Interviewer: The site on this DUF3297 family protein from Burkholderiales mixes greasy side chains with exposed backbone and charges of both signs. An antibody Fv has to cover the first while finding polar partners for the rest.

The target sequence is MNGTTQLPPLPDRLSIDPRSPHHVAAVFEHDVGIRLNDKERQDVEEYCISEGWIKVPAGKTLDRKGHPLLIKLKGKVEAFYR

The starting Fv is VH: EVQLVESGGGLVQPGGSLRLSCAASGFSSRRLNIHWVRQAPGKGLEWVAYINKYEGIISYADSVKGRFTISADTSKNTAYLQMNSLRAEDTAVYYCARGLGGFSSLRRRGHERSFVYWGQGTLVTVSS VL: DIQMTQSPSSLSASVGDRVTITCRASQSIYDYLAWYQQKPGKAPKLLIYSADILKSGVPSRFSGSRSGTDFTLTISSLQPEDFATYYCQQFYSLPVTFGQGTKVEIK

Predicted starting complex, target first:
Amino acid sequence: MNGTTQLPPLPDRLSIDPRSPHHVAAVFEHDVGIRLNDKERQDVEEYCISEGWIKVPAGKTLDRKGHPLLIKLKGKVEAFYR
Amino acid sequence: EVQLVESGGGLVQPGGSLRLSCAASGFSSRRLNIHWVRQAPGKGLEWVAYINKYEGIISYADSVKGRFTISADTSKNTAYLQMNSLRAEDTAVYYCARGLGGFSSLRRRGHERSFVYWGQGTLVTVSS
Amino acid sequence: DIQMTQSPSSLSASVGDRVTITCRASQSIYDYLAWYQQKPGKAPKLLIYSADILKSGVPSRFSGSRSGTDFTLTISSLQPEDFATYYCQQFYSLPVTFGQGTKVEIK
């Protein structure tokens, strides 16, 4: 009925990294889609809508903790629940 | 809230078949991604199968490959495990489980494979 | 496949004890390791993921650590509700694999 579809608001900035101050666990109970310049991206690690960027892996390189090295791509960012 | 409910367990003879269901609620049906994990009586946990309907990904443990088929019906928000050619060693409680969600690809960081949500399990007994 | 070797298989402890459970991966899994608690007749419950991140709502007496391919779950002061079986699980790659479990019993 209701309550099962009460989704938390998507924040302006959100990171998949649970150690980031921009990680919001309640949002990640659900899947989040990201478009950069109206094109859906499959490789997003963090976004910021107001500053207009996403962070994506810079290739296949991982750090010592197994986390990808990230680069920032600028553009129009849209976030949505899948 | 996310809830997972298994059904379809029961007693079956070796060589027989059963179909398990995992009904999910509290998330979008278009993103139905479900793991099956089993536990034989008195034993540890064993991953069995995975479906990610959004990514079109299906994967099986070697022990069940060729005998089990995982599928999903997004209109019913339900995943299924069709178990054929059952053996005594398939006797277990079968859990469906789901990890944390992510941005777009569940394979990238692996966090989707650490199971936050579990059903209560359904018992499958394979015995003569 | 990545084998997870968990030790000990069981232990006896008293309320208030510090309990340590270890898990070794057969290859590098970085920090892609989770810890679960399971009580009889219940589904497993996620305690820790990414080696040392405490799941929301889990008491702070639980902690995790990593040294190379060796991972440790620590309960700093064992409580009556902590008597359970504990499993580690790697989530670096499919098939995901679990340790064989550690049963923590009342002494």

Numbering runs sequentially along each chain. What do we know at the outset?

Designer: Every structure and binding effect here is computed, not measured. Heavy Phe103, in CDR-H3, sits in a hydrophobic patch that includes target Leu14, Phe28, Val32, Ile34 and Tyr47. The light chain meets the target loops around Arg19 and Gly66.

Interviewer: What does the first round's swap, heavy G102P, do?

Designer: It brings a predicted loss. The glycine's backbone hydrogen-bonds to target Asp31 and Val32, whereas the variant has no reliable pose. Proline lacks an amide hydrogen and restricts the backbone, which may disrupt that pairing.

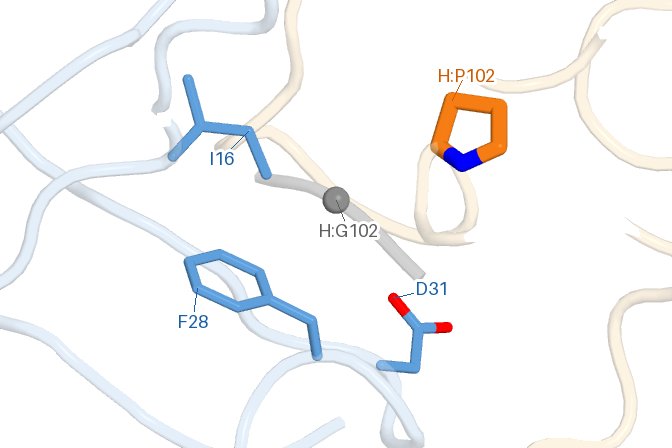
Heavy G102P near target Ile16, Phe28 and Asp31, with the old side chain gray, the new one orange and target residues blue. Throughout, dashed lines are the polar contacts of just the one model drawn; a bond that most other predictions lack is treated as absent in the text.

Interviewer: And heavy Y54K with light Y30H?

Designer: A predicted loss follows, with the placement uncertain. Heavy Tyr54 in CDR-H2 only grazes the target, while light Tyr30 in CDR-L1 rests against target Lys65 and Gly66. Histidine offers less surface there, but either swap could be responsible.

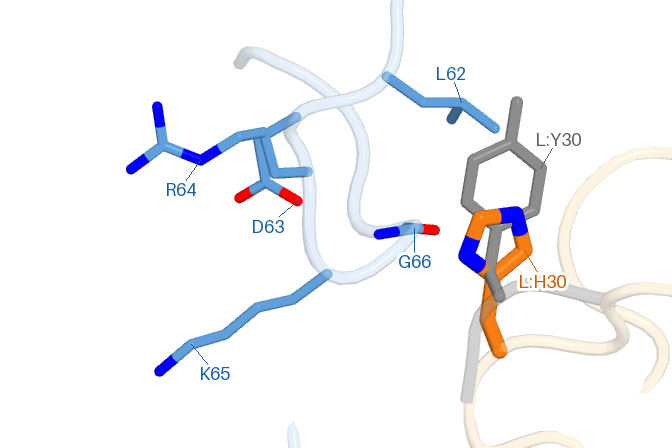
Light Y30H beside target residues Leu62 through Gly66.

Interviewer: What about heavy G101R, light Y30W and light Y32D?

Designer: The predicted loss is large, and no dependable pose emerges. Besides altering light Tyr30, this replaces heavy Gly101, which pairs with target Phe28's backbone, and light Tyr32, which hydrogen-bonds to target Gly66's backbone. Added bulk or new charges might be the trouble.

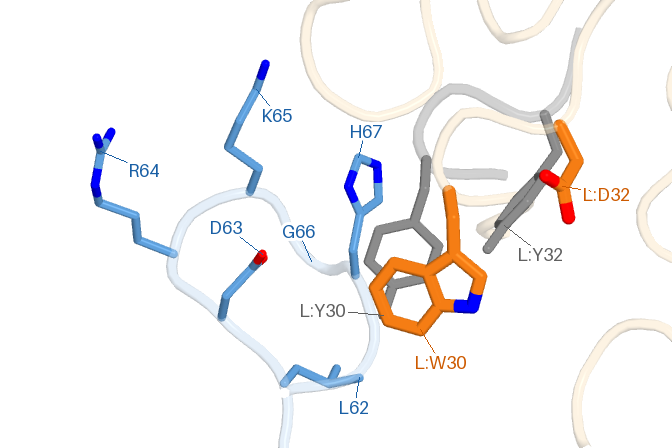
Light Y30W and Y32D beside target residues Leu62 through His67.

Interviewer: Next come heavy G101N, heavy L106F and light Y32F.

Designer: They give a predicted gain and become the working design. The pose shifts: where heavy Leu106 has no stable contact, Phe106 fills the hydrophobic patch, and heavy Phe103 moves out to target His30 and Asp31. Heavy Asn101 gives up the glycine's backbone bond, and light Phe32 trades its predecessor's hydrogen bond for packing against target Gly66 and His67. The new aromatic anchor is a plausible cause, though no swap is isolated.

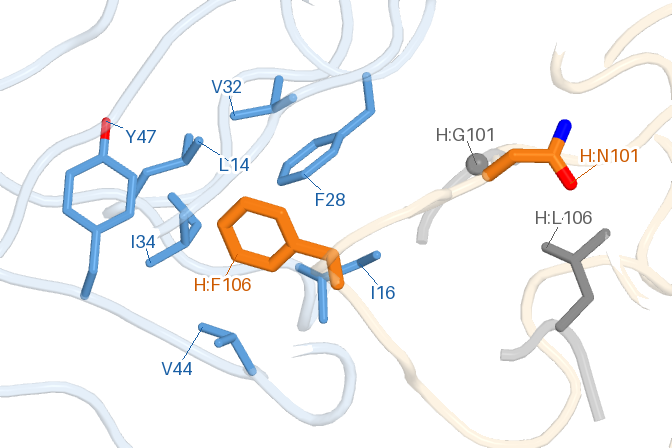
Heavy L106F and G101N, with the old binder laid onto the new pose, near target Leu14, Ile16, Phe28, Val32, Ile34, Val44 and Tyr47.

Interviewer: How do heavy R108G and light I53V fare?

Designer: They produce a large predicted loss. Heavy Arg108 forms salt bridges with target Asp17 and Glu45 and a hydrogen bond to His67; glycine keeps none of this, and the pose shifts. Light Val53 in CDR-L2 still covers target Pro18 and Arg19, so I suspect the missing arginine.

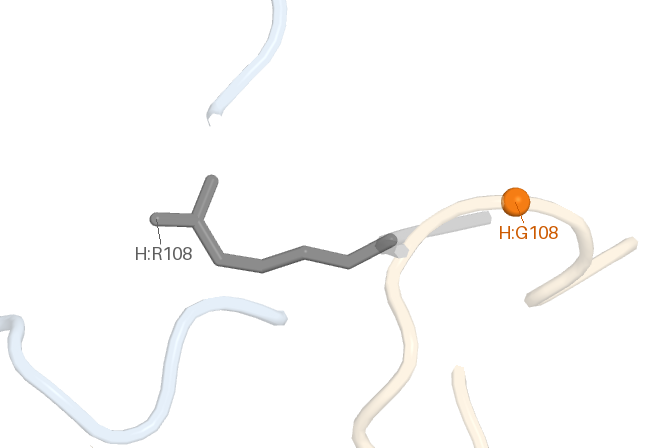
Heavy R108G, with the old binder laid onto the new pose and no target residue near enough to draw.

Interviewer: What happens with heavy G102A?

Designer: That too is a large predicted loss. The glycine has no lasting contact in this pose, and alanine merely brushes target Ile16. Yet the binder moves, and heavy Ser104 loses its hydrogen bonds to target Asp31 and Arg82. The loop may need a conformation that glycine adopts more easily.

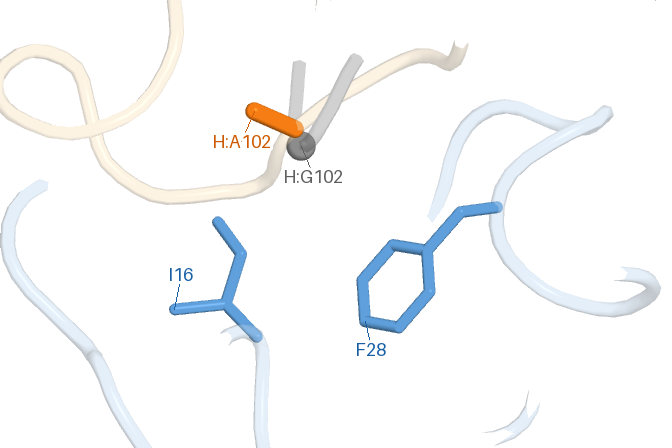
Heavy G102A near target Ile16 and Phe28.

Interviewer: And heavy S105A?

Designer: The result is a predicted loss. Alanine keeps the packing on target Gly33 and Ile34 and the backbone pairing with Asp43 and Val44, even adding Val32. It cannot make serine's side-chain hydrogen bonds to the backbone of target Ile34 and Arg41, which probably explains the cost.

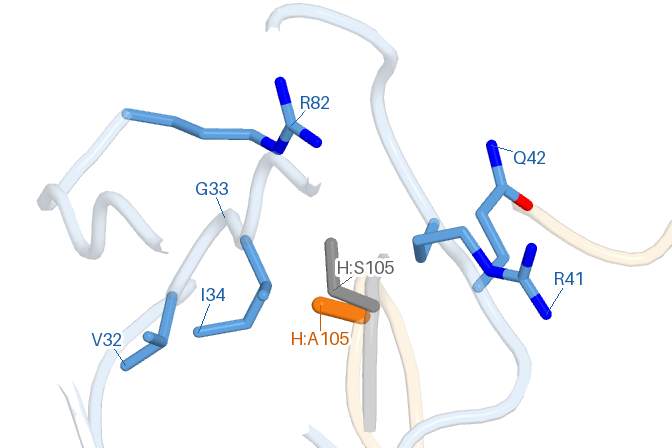
Heavy S105A among target Val32, Gly33, Ile34, Arg41, Gln42 and Arg82.

Interviewer: What does heavy S104Y do next door?

Designer: It causes a large predicted loss. Serine hydrogen-bonds to target Asp31 and Arg82, while the tyrosine variant cannot be placed with confidence. Both have a hydroxyl, but tyrosine's probably lies too far out to serve the same partners.

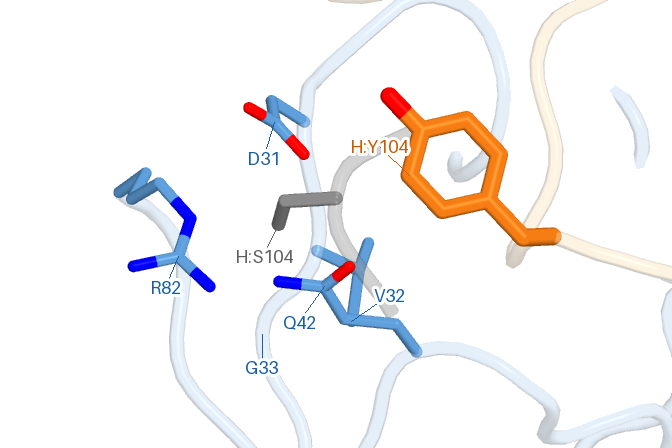
Heavy S104Y, laid onto the earlier design's pose, near target Asp31, Val32, Gly33, Gln42 and Arg82.

Interviewer: Suppose heavy S104Y comes with heavy Y117I and light S50L.

Designer: Again the predicted loss is large. Heavy Tyr104 leans on target Gln42 without the serine's hydrogen bonds, and heavy Ile117 drops the tyrosine's bond and packing with target Glu29. Light Leu50 keeps the backbone bond to target Arg19 and adds packing on Pro18, evidently too little to compensate.

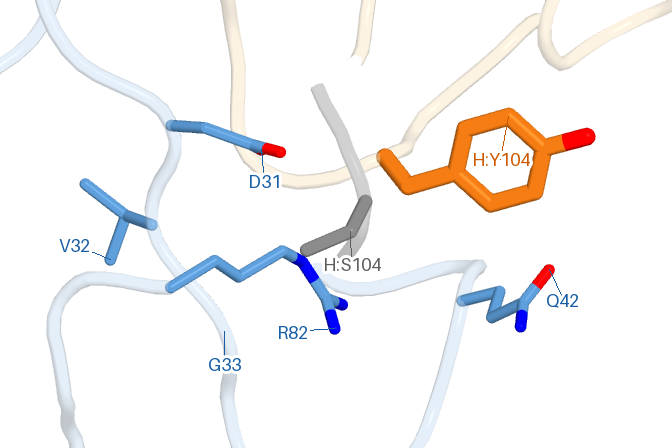
Heavy S104Y near target Asp31, Val32, Gly33, Gln42 and Arg82.

Interviewer: What about heavy G26P, in CDR-H1?

Designer: It registers as a predicted loss. Glycine skims target Glu29 and His30, and proline makes no firm contact. Farther off, heavy Arg108 loses target Ile16 and Asp17, while heavy Arg109 gains a salt bridge to Glu45. The local contacts don't explain that rearrangement.

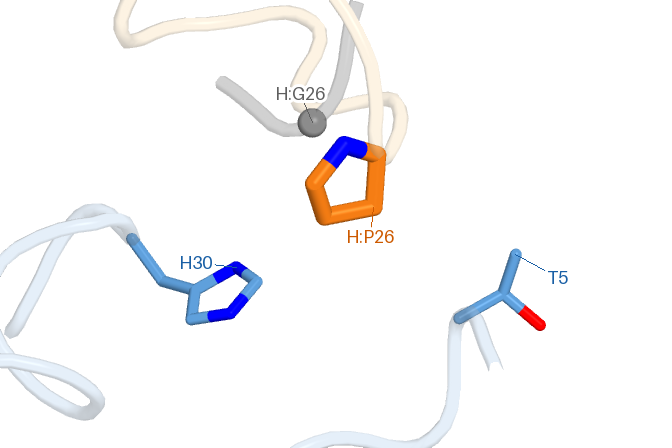
Heavy G26P near target Thr5 and His30.

Interviewer: And light F32Q?

Designer: A predicted loss results. Phenylalanine lies against target Gly66 and His67, but glutamine finds no stable partner, and heavy Ser104's hydrogen bonds disappear too. A flat ring may steady this edge of the interface better than a flexible polar chain.

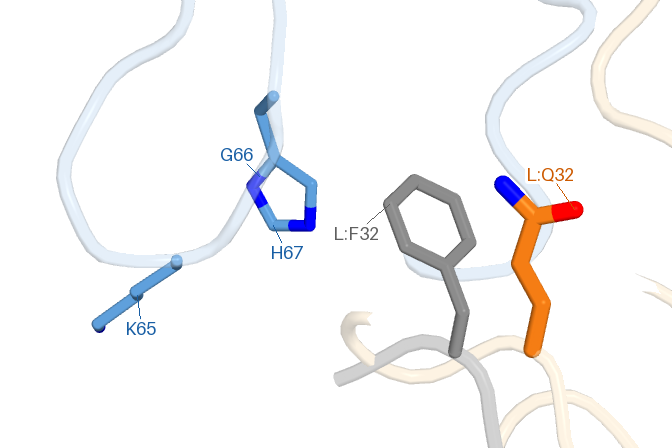
Light F32Q beside target Lys65, Gly66 and His67.

Interviewer: How does the round with heavy F103S turn out?

Designer: It yields a predicted gain, and the working design takes it up. The ring rests on polar target His30 and Asp31; serine instead packs on Val32 and hydrogen-bonds to its backbone, although heavy Arg31 loses its salt bridge to target Asp31. With heavy Phe106 in the hydrophobic patch, a small polar residue seems to suit this position.

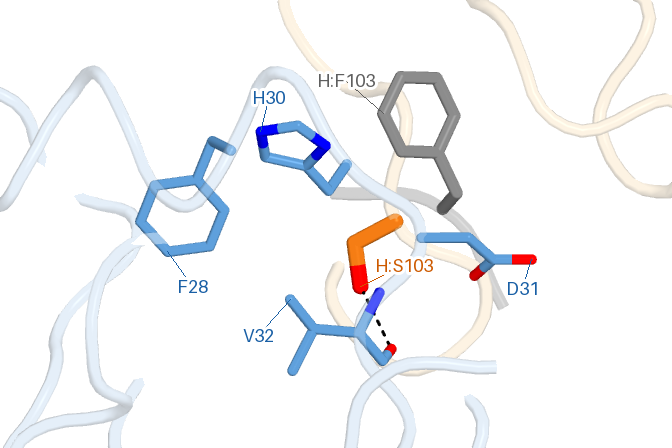
Heavy F103S among target Phe28, His30, Asp31 and Val32.

Interviewer: What of heavy F106M with heavy R109G?

Designer: Together they incur a large predicted loss. Methionine occupies much the same patch, losing target Ile16 and Glu45 while gaining Ser15 and Glu46. Heavy Arg109 has only glancing contact around target His67, and glycine has none that lasts. A poorer fit or a floppier loop could be responsible; the contacts don't settle it.

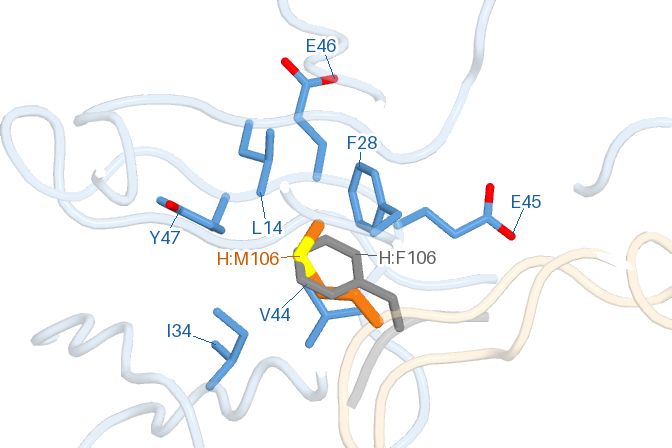
Heavy F106M among target Leu14, Phe28, Ile34, Val44, Glu45, Glu46 and Tyr47.

Interviewer: What does heavy G102P do in this working design?

Designer: Once more it is a predicted loss. Proline forfeits glycine's faint contacts with target Phe28, His30 and Asp31, although heavy Arg31 regains its salt bridge. That fits the idea that backbone freedom matters here.

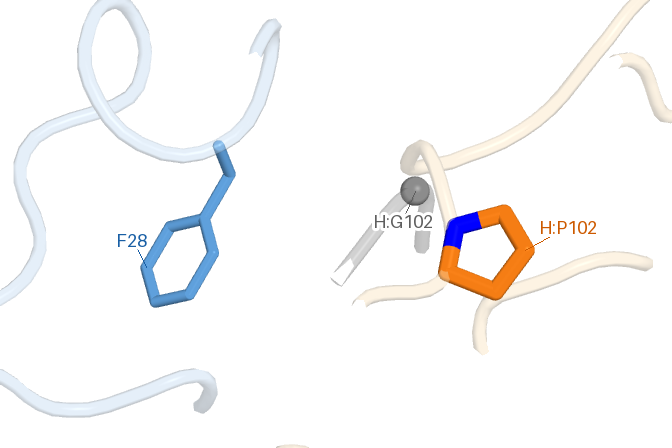
Heavy G102P next to target Phe28.

Interviewer: And light D31E?

Designer: This swap earns a predicted gain and joins the working design. Glutamate retains aspartate's salt bridge to target Arg19, and also packs on Lys65 and hydrogen-bonds to His67. Its extra methylene apparently helps one acid span both target loops.

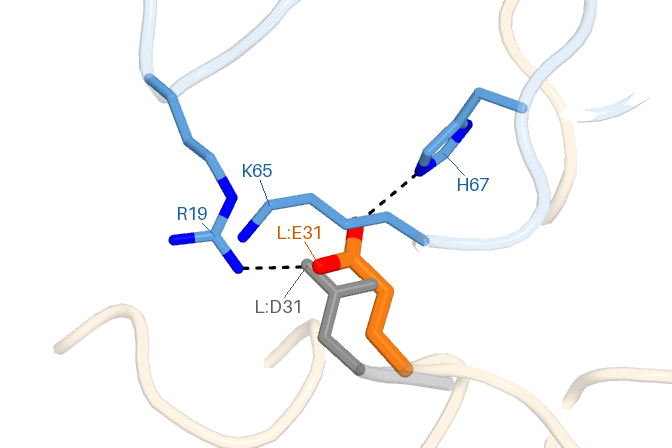
Light D31E with target Arg19, Lys65 and His67.

Interviewer: Now take heavy G102H, heavy R108N and light D52Y.

Designer: The combination shows a large predicted loss. The pose shifts, and heavy His102 lacks the backbone bond that glycine now makes with target Phe28. Heavy Asn108 loses the salt bridges to target Asp17 and Glu45, and light Tyr52 loses the one to Arg19. Any of these could contribute.

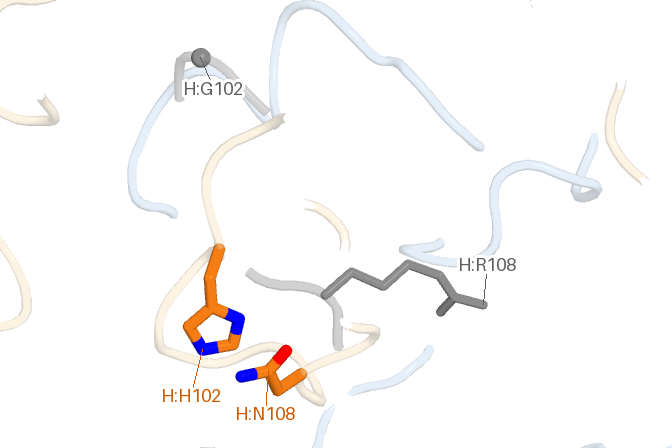
Heavy R108N and G102H, with the old binder laid onto the new pose and no target residue within drawing range.

Interviewer: What about heavy H111L with light F91V?

Designer: The pair delivers a predicted gain and is carried forward. Heavy Leu111 packs on target Ile16 just as histidine does, and neither residue at light 91, in CDR-L3, holds a contact with the target. Leucine may be the better hydrophobic match, but the contacts leave the gain unexplained.

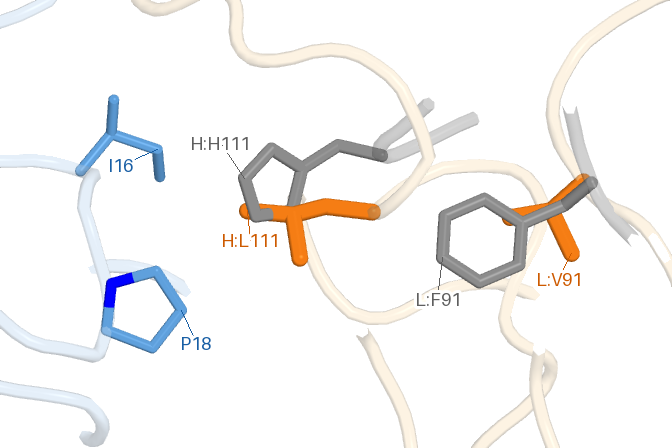
Heavy H111L and light F91V, with target Ile16 and Pro18.

Interviewer: And heavy S103A, heavy S105N and light F32I?

Designer: These amount to a large predicted loss. Heavy Ala103 gives up the hydrogen bond to target Val32, and light Ile32 loses the packing on target Gly66 and His67. Heavy Asn105 keeps serine's contacts and adds bonds to target Gln42 and Arg82, so extra hydrogen bonds in one place do not guarantee a predicted gain overall.

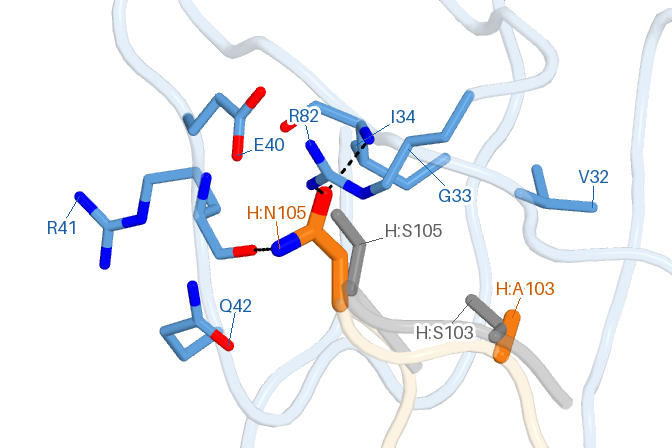
Heavy S105N and S103A near target Val32, Gly33, Ile34, Glu40, Arg41, Gln42 and Arg82.

Interviewer: Which design comes out best?

Designer: The one carrying heavy G101N, F103S, L106F and H111L with light D31E, Y32F and F91V. It shows a large predicted gain over the start, with a confidently modelled interface.

Its sequence is VH: EVQLVESGGGLVQPGGSLRLSCAASGFSSRRLNIHWVRQAPGKGLEWVAYINKYEGIISYADSVKGRFTISADTSKNTAYLQMNSLRAEDTAVYYCARGLNGSSSFRRRGLERSFVYWGQGTLVTVSS VL: DIQMTQSPSSLSASVGDRVTITCRASQSIYEFLAWYQQKPGKAPKLLIYSADILKSGVPSRFSGSRSGTDFTLTISSLQPEDFATYYCQQVYSLPVTFGQGTKVEIK

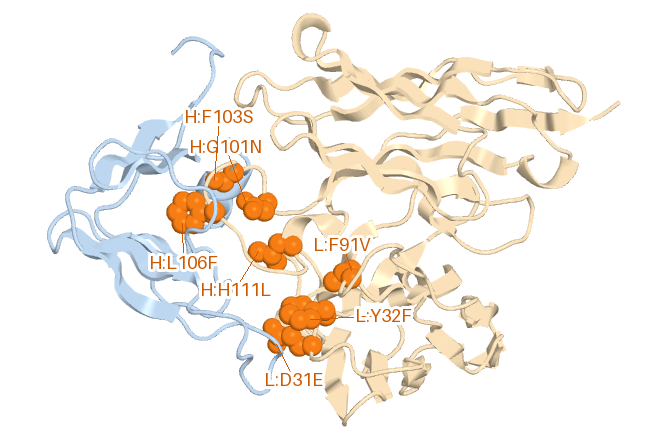
The final complex, with the target pale blue, the binder pale orange and side chains that differ from the start as orange spheres.

Interviewer: So what does this target want from a binder?

Designer: The predictions favor a CDR-H3 with phenylalanine at heavy 106, filling the target's hydrophobic patch. Before it they favor glycine at 102 and serines at 103 to 105, small enough to lie close and hydrogen-bond to target backbone, Asp31 and Arg82. Heavy Arg108 supplies positive charge for target Asp17 and Glu45, and heavy Leu111 covers Ile16.

On the light chain, they favor Glu31 and Asp52 facing target Arg19, with the rings of Tyr30 and Phe32 against the target loop around Gly66. Support for heavy 106, 108 and 111 and light 30 and 52 comes from combined swaps, so it is less certain.

They disfavor replacing heavy Gly102, putting proline at heavy 26 or tyrosine at heavy 104, stripping heavy Ser105 of its hydroxyl, or giving up the ring at light 32. Removing the salt-bridging charges also looks risky.